# Fitting a helical minibinder to a sensor histidine kinase

A small, polar threonine sat among leucines on an exposed helix of the target, offering a hydrogen bond in the middle of a greasy patch. The target was a HAMP domain-containing sensor histidine kinase from an unclassified Flavobacterium, possibly just one domain of it.

Target sequence: MARFENQKQDVNTELVYLNAIILDVLTLNSEKIKSKHINIKFEAEKDYYVHSDNFLVITILRNIISNAIKYTESKGEVSILLFKQNGKTSCKISDNGIGIAKEDLENIFNPFFRSNSTEHPEIKGTGLGLSIVKRITDLLDIKFKIESKIDVGTSVILVFNEEEKTL

Starting minibinder, 77 residues: MSILEELQAAAKQMRIVFQLFARSGGDPELKEELRELFSAYREIFKAYINSEGDPEELYEAIRKLAIKVRNLERRIQ

Backbone model:
Amino acid sequence: MARFENQKQDVNTELVYLNAIILDVLTLNSEKIKSKHINIKFEAEKDYYVHSDNFLVITILRNIISNAIKYTESKGEVSILLFKQNGKTSCKISDNGIGIAKEDLENIFNPFFRSNSTEHPEIKGTGLGLSIVKRITDLLDIKFKIESKIDVGTSVILVFNEEEKTL
Amino acid sequence: MSILEELQAAAKQMRIVFQLFARSGGDPELKEELRELFSAYREIFKAYINSEGDPEELYEAIRKLAIKVRNLERRIQ
């Protein structure tokens, strides 16, 4: 007997090449990188593939990397590392920029909390895009960790779930 | 097209080609060619953001890369 289930979100799981996505996202931001003289360090010892949704992974990385570039000051540094730890492919995106206020960081993890600040309208809703990142990483079973401190910078770690070989 | 526009077009095309390669099951000879193109693109990107080298030589390198990427795309499809 077939059950009526909630209509599934169309997650298109396929082999996704993280190295190419990161370089494409960096290139989309290249004018800002160049004009701000940001030092980009992108390190990957090999090719990193994950089984995930290509479009949704692009969306995650575009939001995180564009934020890192936007909030890093002139002559600052943005570092991107692809690596494997404990059998799981991971991506770390770090900057030495202005950081994220603790209040705003709490908004990212609390979808019901809304900032009433009129001085930071870009944080209201989609200003950082990290609430969207949180939603997508939850959908894809990707661990999303963020640490930030004002005047120190921001660090984001994504831990990709290793693919199931069969469904 | 400007150097920036050419660079962005090449990067987008590289991402598309890698995705097509992944969907195709991955011929080892094509994989090596893709790695070489990716490495060349990384060097061009690095030179661009650091304002290194002769702009005319950089522009020519981007256009040559773009031609190679389009040729590889046709071979995968």

All structures and binding effects described here were computed, not measured.

That threonine, target T27, was hydrogen-bonded to binder Y41 and surrounded by binder L7, A11 and F45. Nearby, binder R15 formed a salt bridge with target D24, and binder F18 and F38 covered target A20. Each round tested binder substitutions against the reference, meaning the best design so far.

## The target helix around T27

Round 1 checked A11Q, F18N, Y41A and Y48R in silico, and the set looked like a large downgrade. The binder could no longer be placed reliably. The lost rings had covered target Y17, L23, T27 and S30, so stripping away that surface plausibly hurt, though no single substitution could be blamed.

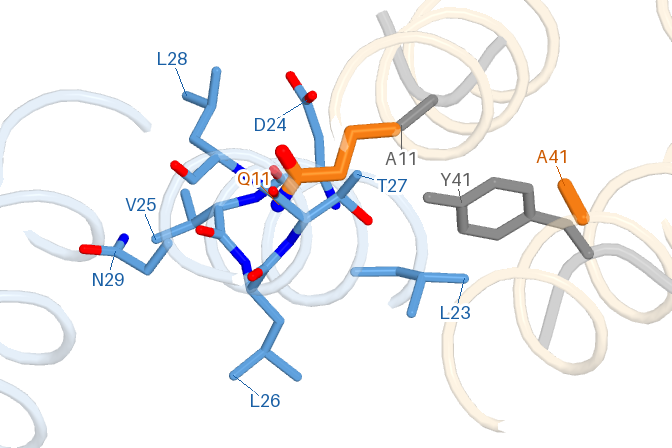
A11Q and Y41A laid onto the earlier pose near target L23, D24 and T27, with old side chains gray, new ones orange and target residues blue. The close-ups each come from a single predicted structure, whose polar contacts are dashed; a bond that most other predictions lack is treated as absent in the text.

In round 2, the binder bearing R35Q, Y41L, F45Y and Y48Q was predicted to stick far worse than the reference. No dependable binding geometry emerged. In the reference, binder R35 had paired with target D47, and binder Y41 had hydrogen-bonded to target T27. Glutamine lacked the charge for the first role, and leucine the hydroxyl for the second.

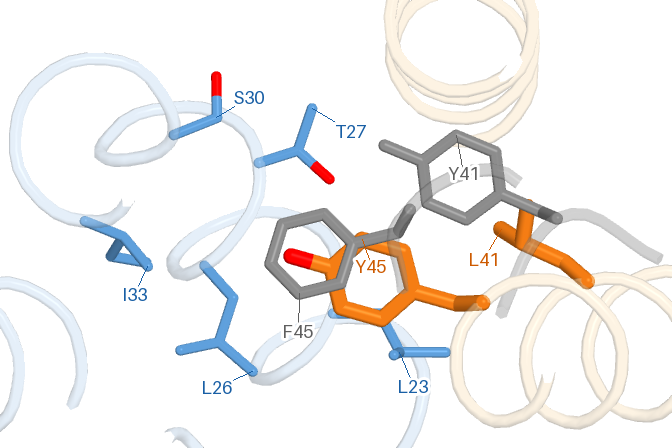
F45Y and Y41L beside target L23, L26, T27 and S30.

## The patch around target Y17 and A20

Had round 3's K12H, R35S, F38L and I49M been made, binding would probably have been compromised. Binder S35 reduced the salt bridge with target D47 to a hydrogen bond, while binder L38 met the same partners with a smaller side chain. Binder M49 exchanged target I40 for S30, and position 12 stayed peripheral. The lost charge pair and ring were plausible costs.

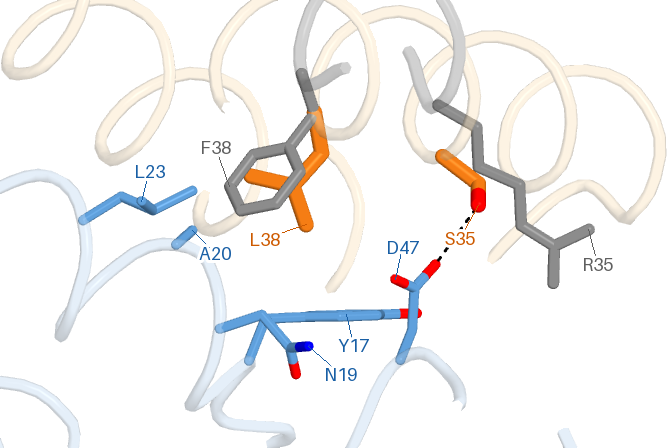
F38L and R35S with target N19, A20, L23 and D47.

Modelled together in round 4, F18Y, R23I, F38G and R42K looked like a downgrade. Binder Y18 kept the old ring's partners and K42 additionally reached target F42, but binder I23 gave up the salt bridge to target E14. Glycine at position 38 abandoned target N19, A20 and L23, and its flexibility may also have loosened the binder's second helix.

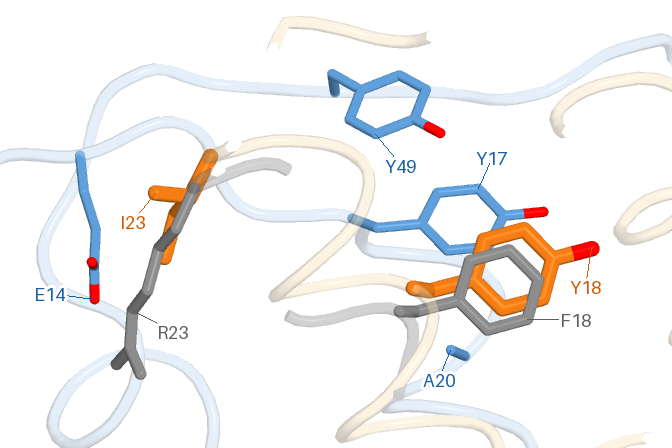
F18Y and R23I near target E14, Y17, A20 and Y49.

With K12N, F18V, Q19Y and R35Y, the round 5 binder was expected to hold much more weakly than the reference. Binder Q19 had hydrogen-bonded to target E14 and the backbone of target L15, whereas tyrosine only grazed E14, suggesting that the slim amide suited this polar edge. Binder V18 fell short of target A20, and binder Y35 rested against target D47 without a complementary charge.

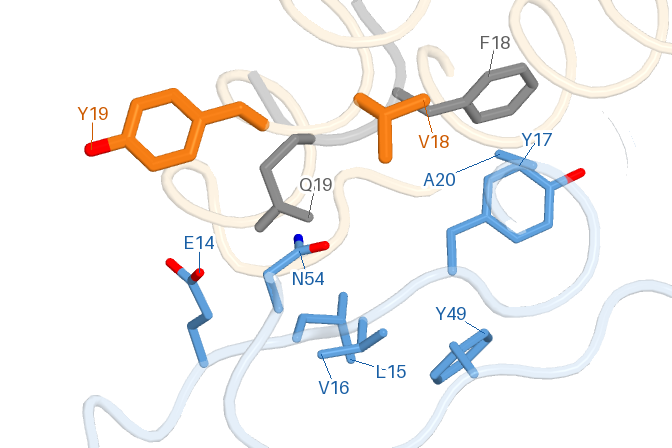
F18V and Q19Y among target E14, L15, Y17 and N54.

If Q8S, A11Y, Q19N and F38H were made, as modelled in round 6, binding would probably suffer severely. The complex was too uncertain for new contacts to be read. Binder A11 had sat close against target D24 and T27, where a tyrosine ring may have been too long to fit. The starting design remained the reference.

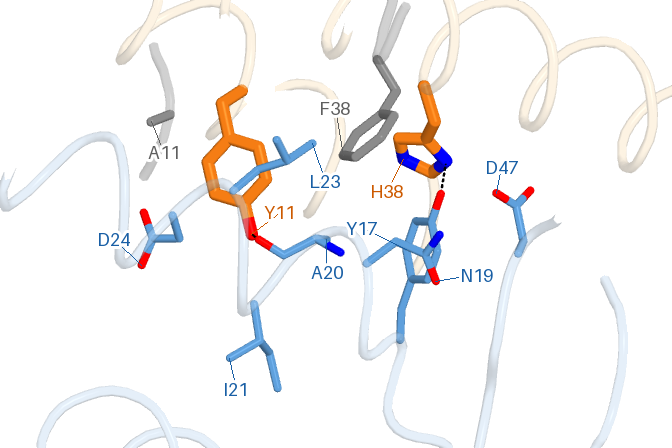
F38H and A11Y facing target Y17, A20, L23 and D24.

## Along the target helix from L26 to E31

Round 7 checked Q8M and F45L in silico, and the pair looked like an upgrade. Binder L45 stayed on target L26 and T27 but let go of L23, while binder M8, like the glutamine before it, only brushed target T27 and L28.

Farther away, binder F18 gained target L15 and Y49, and binder I49 gained target S30, although binder L7 and A11 eased off target T27. The smaller leucine may have let the helices settle differently, but neither substitution was tested alone. Both were carried into the new reference.

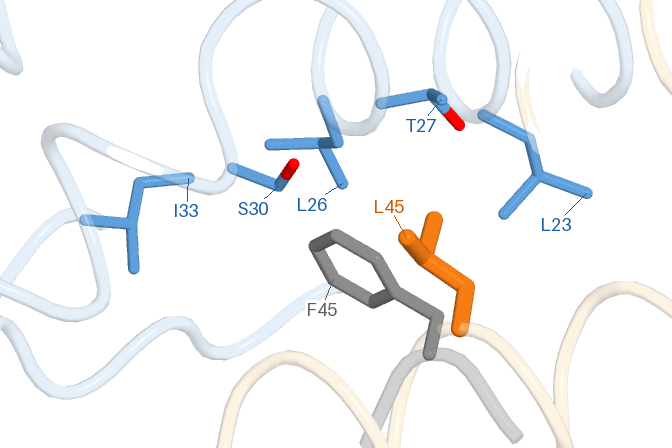
F45L against target L23, L26, T27 and S30.

The round 8 binder, bearing L4N and M8L, was predicted to stick worse than this reference. Local contacts did not explain it: binder N4 added a hydrogen bond to target S30, and binder L8 sat closer against target T27 and L28. The cost may have arisen at the far end, where binder F21 lost its contact with target L167 and binder K31 lost its hydrogen bond there.

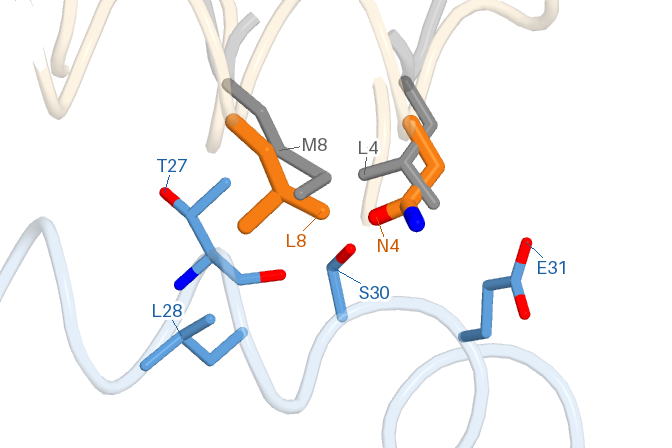
L4N and M8L alongside target T27, L28, S30 and E31.

## The two ends of the site, target L167 and I33

Making K31Y and I49L, the round 9 pair, would probably have weakened binding. Binder Y31 hydrogen-bonded to target D47 and Y49, in place of the lysine's bond to the backbone of target L167. Binder L49 kept target S30 and I33. Because L167 ended the modelled target chain, a positive charge may have suited that spot, but the contacts gave no clear answer.

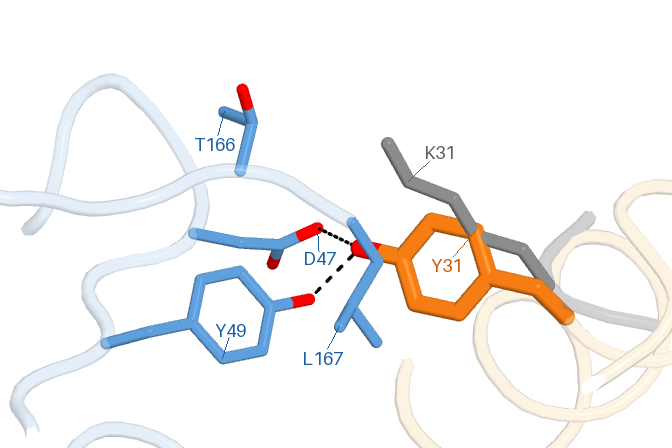
K31Y next to target D47, Y49 and L167.

In round 10, L7Q, Y41H, L45Y and I49W were computed to be a large downgrade. No trustworthy placement was found. Binder L45 and I49 had fitted against the target helix from L26 to I33, and bulky rings at both positions may have held the helices apart.

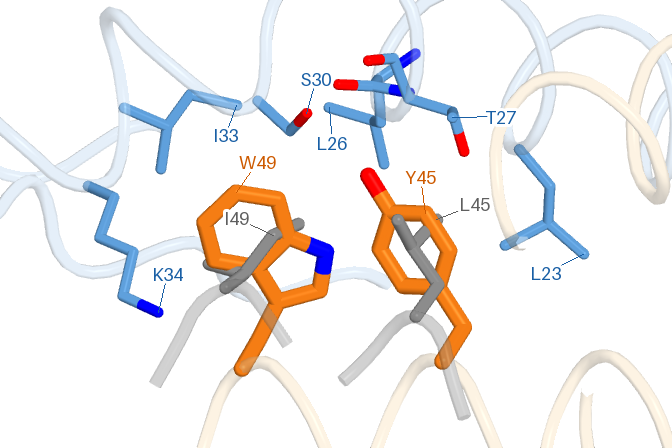
L45Y and I49W near target L26, T27, S30 and I33.

## Polar pairs and packing along the target helix

Carrying L7Q, Y41Q, R42Q and Y48F, the round 11 binder was predicted to grip far less well than the reference. Much survived, including position 41's hydrogen bond to target T27 and position 48's packing with target S30 and K34. Binder Q42 lost the arginine's bond to the backbone of target F42, and binder I49 left target S30. These modest changes hardly explained the size of the drop, though the missing ring at position 41 may have contributed.

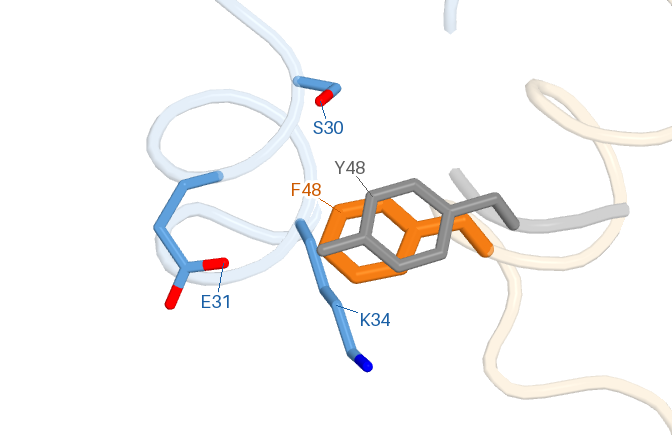
Y48F with target S30, E31 and K34.

Had R15D, F38L, L45E and I49V been made, as in round 12, binding would probably have been badly compromised. The model offered no reliable complex, but the old contacts suggested reasons. R15D put a negative charge opposite target D24, its former salt-bridge partner, and L45E brought a carboxylate, which is costly to remove from water, against target L26.

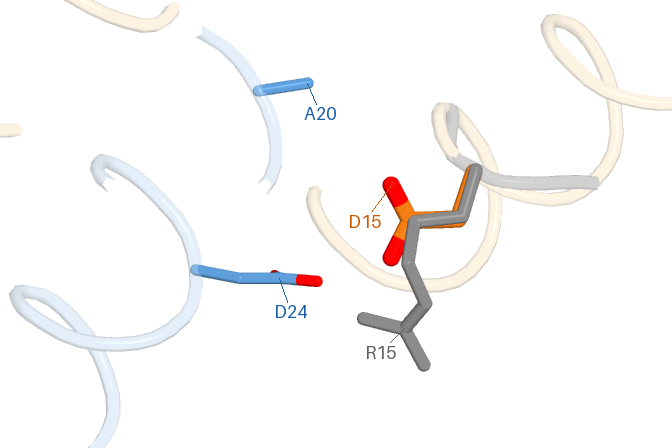
R15D laid onto the earlier pose beside target A20 and D24.

Round 13 checked F38M and Y41F in silico, and they looked like a wash. Binder M38 kept target Y17 and A20 and added L23. Binder F41 stayed on target L23 without the hydrogen bond to T27, while other packing was both gained and lost. The ring at position 41 may therefore have mattered more than its hydroxyl, unless methionine offset the loss. The reference was kept.

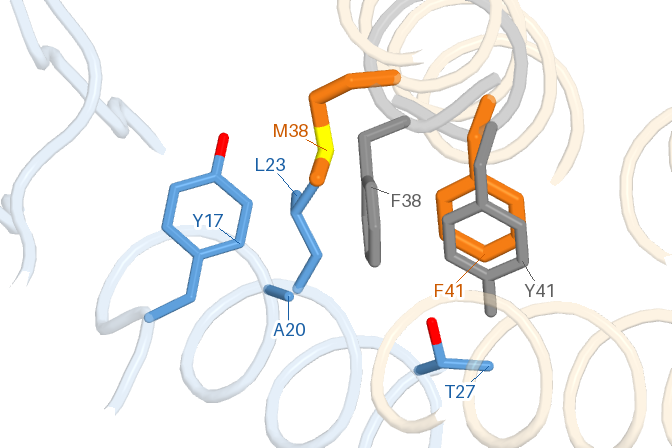
F38M and Y41F over target Y17, A20, L23 and T27.

In round 14, the binder bearing A11I, P28R, R42A and I49M was predicted to stick better than the reference, and replaced it. Where alanine had only skimmed target D24, binder I11 lay against target L23, D24 and T27. Binder M49 kept target S30 and I33 and extended to I40. Binder A42 still touched target L23 despite losing the bond to target F42, and binder R28 made no lasting contact.

Fuller hydrophobic packing was the likeliest explanation, although no substitution could claim the credit alone. I49M had also appeared in the unsuccessful third round, in different company.

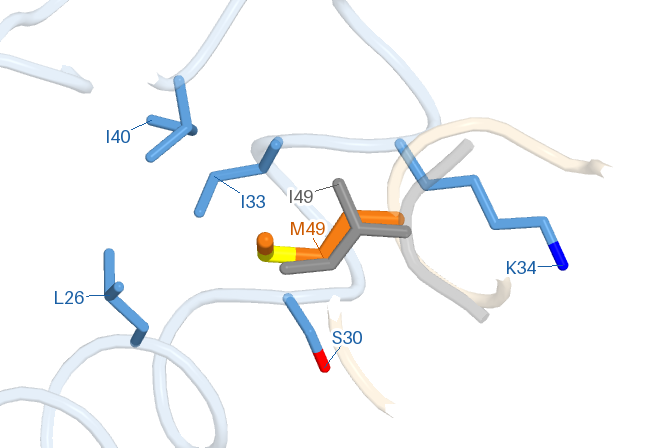
I49M among target S30, I33 and I40.

## The binder's aromatic flanks

If round 15's L4I, L7I, F18Y and K31R were made, binding would probably be greatly impaired. The isoleucines changed little locally. Binder F18 had nestled among target L15, Y17, Y49 and L167, whereas tyrosine touched only target Y17 and A20, perhaps because its hydroxyl fitted that pocket poorly. Binder R31 kept a positive charge but lost the hydrogen bond to target L167, and binder I11 and R15 also shed packing.

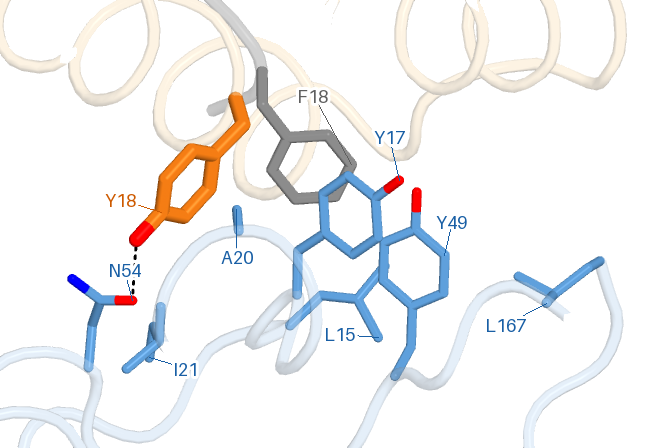
F18Y with target L15, Y17, A20, Y49 and L167.

Checked in silico in round 16, F38M, L45F, Y48A and M49E looked like a large downgrade. The binder moved to another surface, with its F45 and A48 on target L128 and its E49 paired with target K70. Removing the ring at position 48 and putting a charge opposite target I33 and I40 plausibly spoiled the original fit. The new salt bridge belonged to a much poorer design and was no sign of progress.

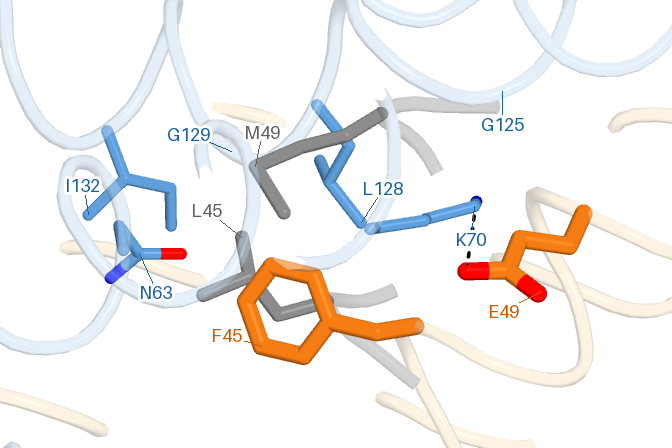
L45F and M49E near target K70, L128 and G129, with the old binder laid onto the new pose.

## What this target wanted from a binder

The best design came from round 14 and carried Q8M, A11I, P28R, R42A, F45L and I49M. It was predicted to bind far better than the start, with a confidently modelled interface.

Final sequence: MSILEELMAAIKQMRIVFQLFARSGGDRELKEELRELFSAYAEILKAYMNSEGDPEELYEAIRKLAIKVRNLERRIQ

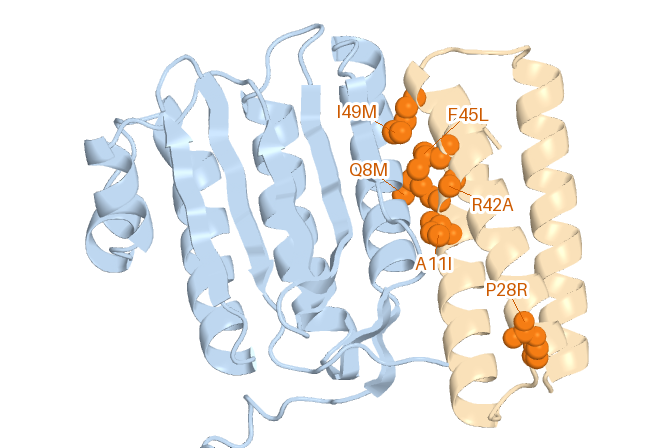
The whole final complex, with the target pale blue, the binder pale orange and side chains that differ from the start as orange spheres.

The predictions favored a nonpolar strip along the target helix: binder I11 against target L23 and T27, binder L45 against target L26 and T27, and binder M49 reaching target I33 and I40. Around it, they favored phenylalanine at binder position 18 for the pocket by target Y17, an aromatic ring at binder position 41, and a large hydrophobe at position 38. Methionine at 38 with phenylalanine at 41 was tolerated, and alanine sufficed at 42 in the final combination.

At the rim, the favored design paired binder K12 and R15 with target D24, and hydrogen-bonded binder Q19, K31 and Y48 to target E14, L167 and E31, respectively. The predictions argued against acids at binder positions 15, 45 and 49, tyrosine at 11, 18 or 45, tryptophan at 49, and small or polar replacements for the interface rings. Because every round combined substitutions, these preferences remained inferences about each position.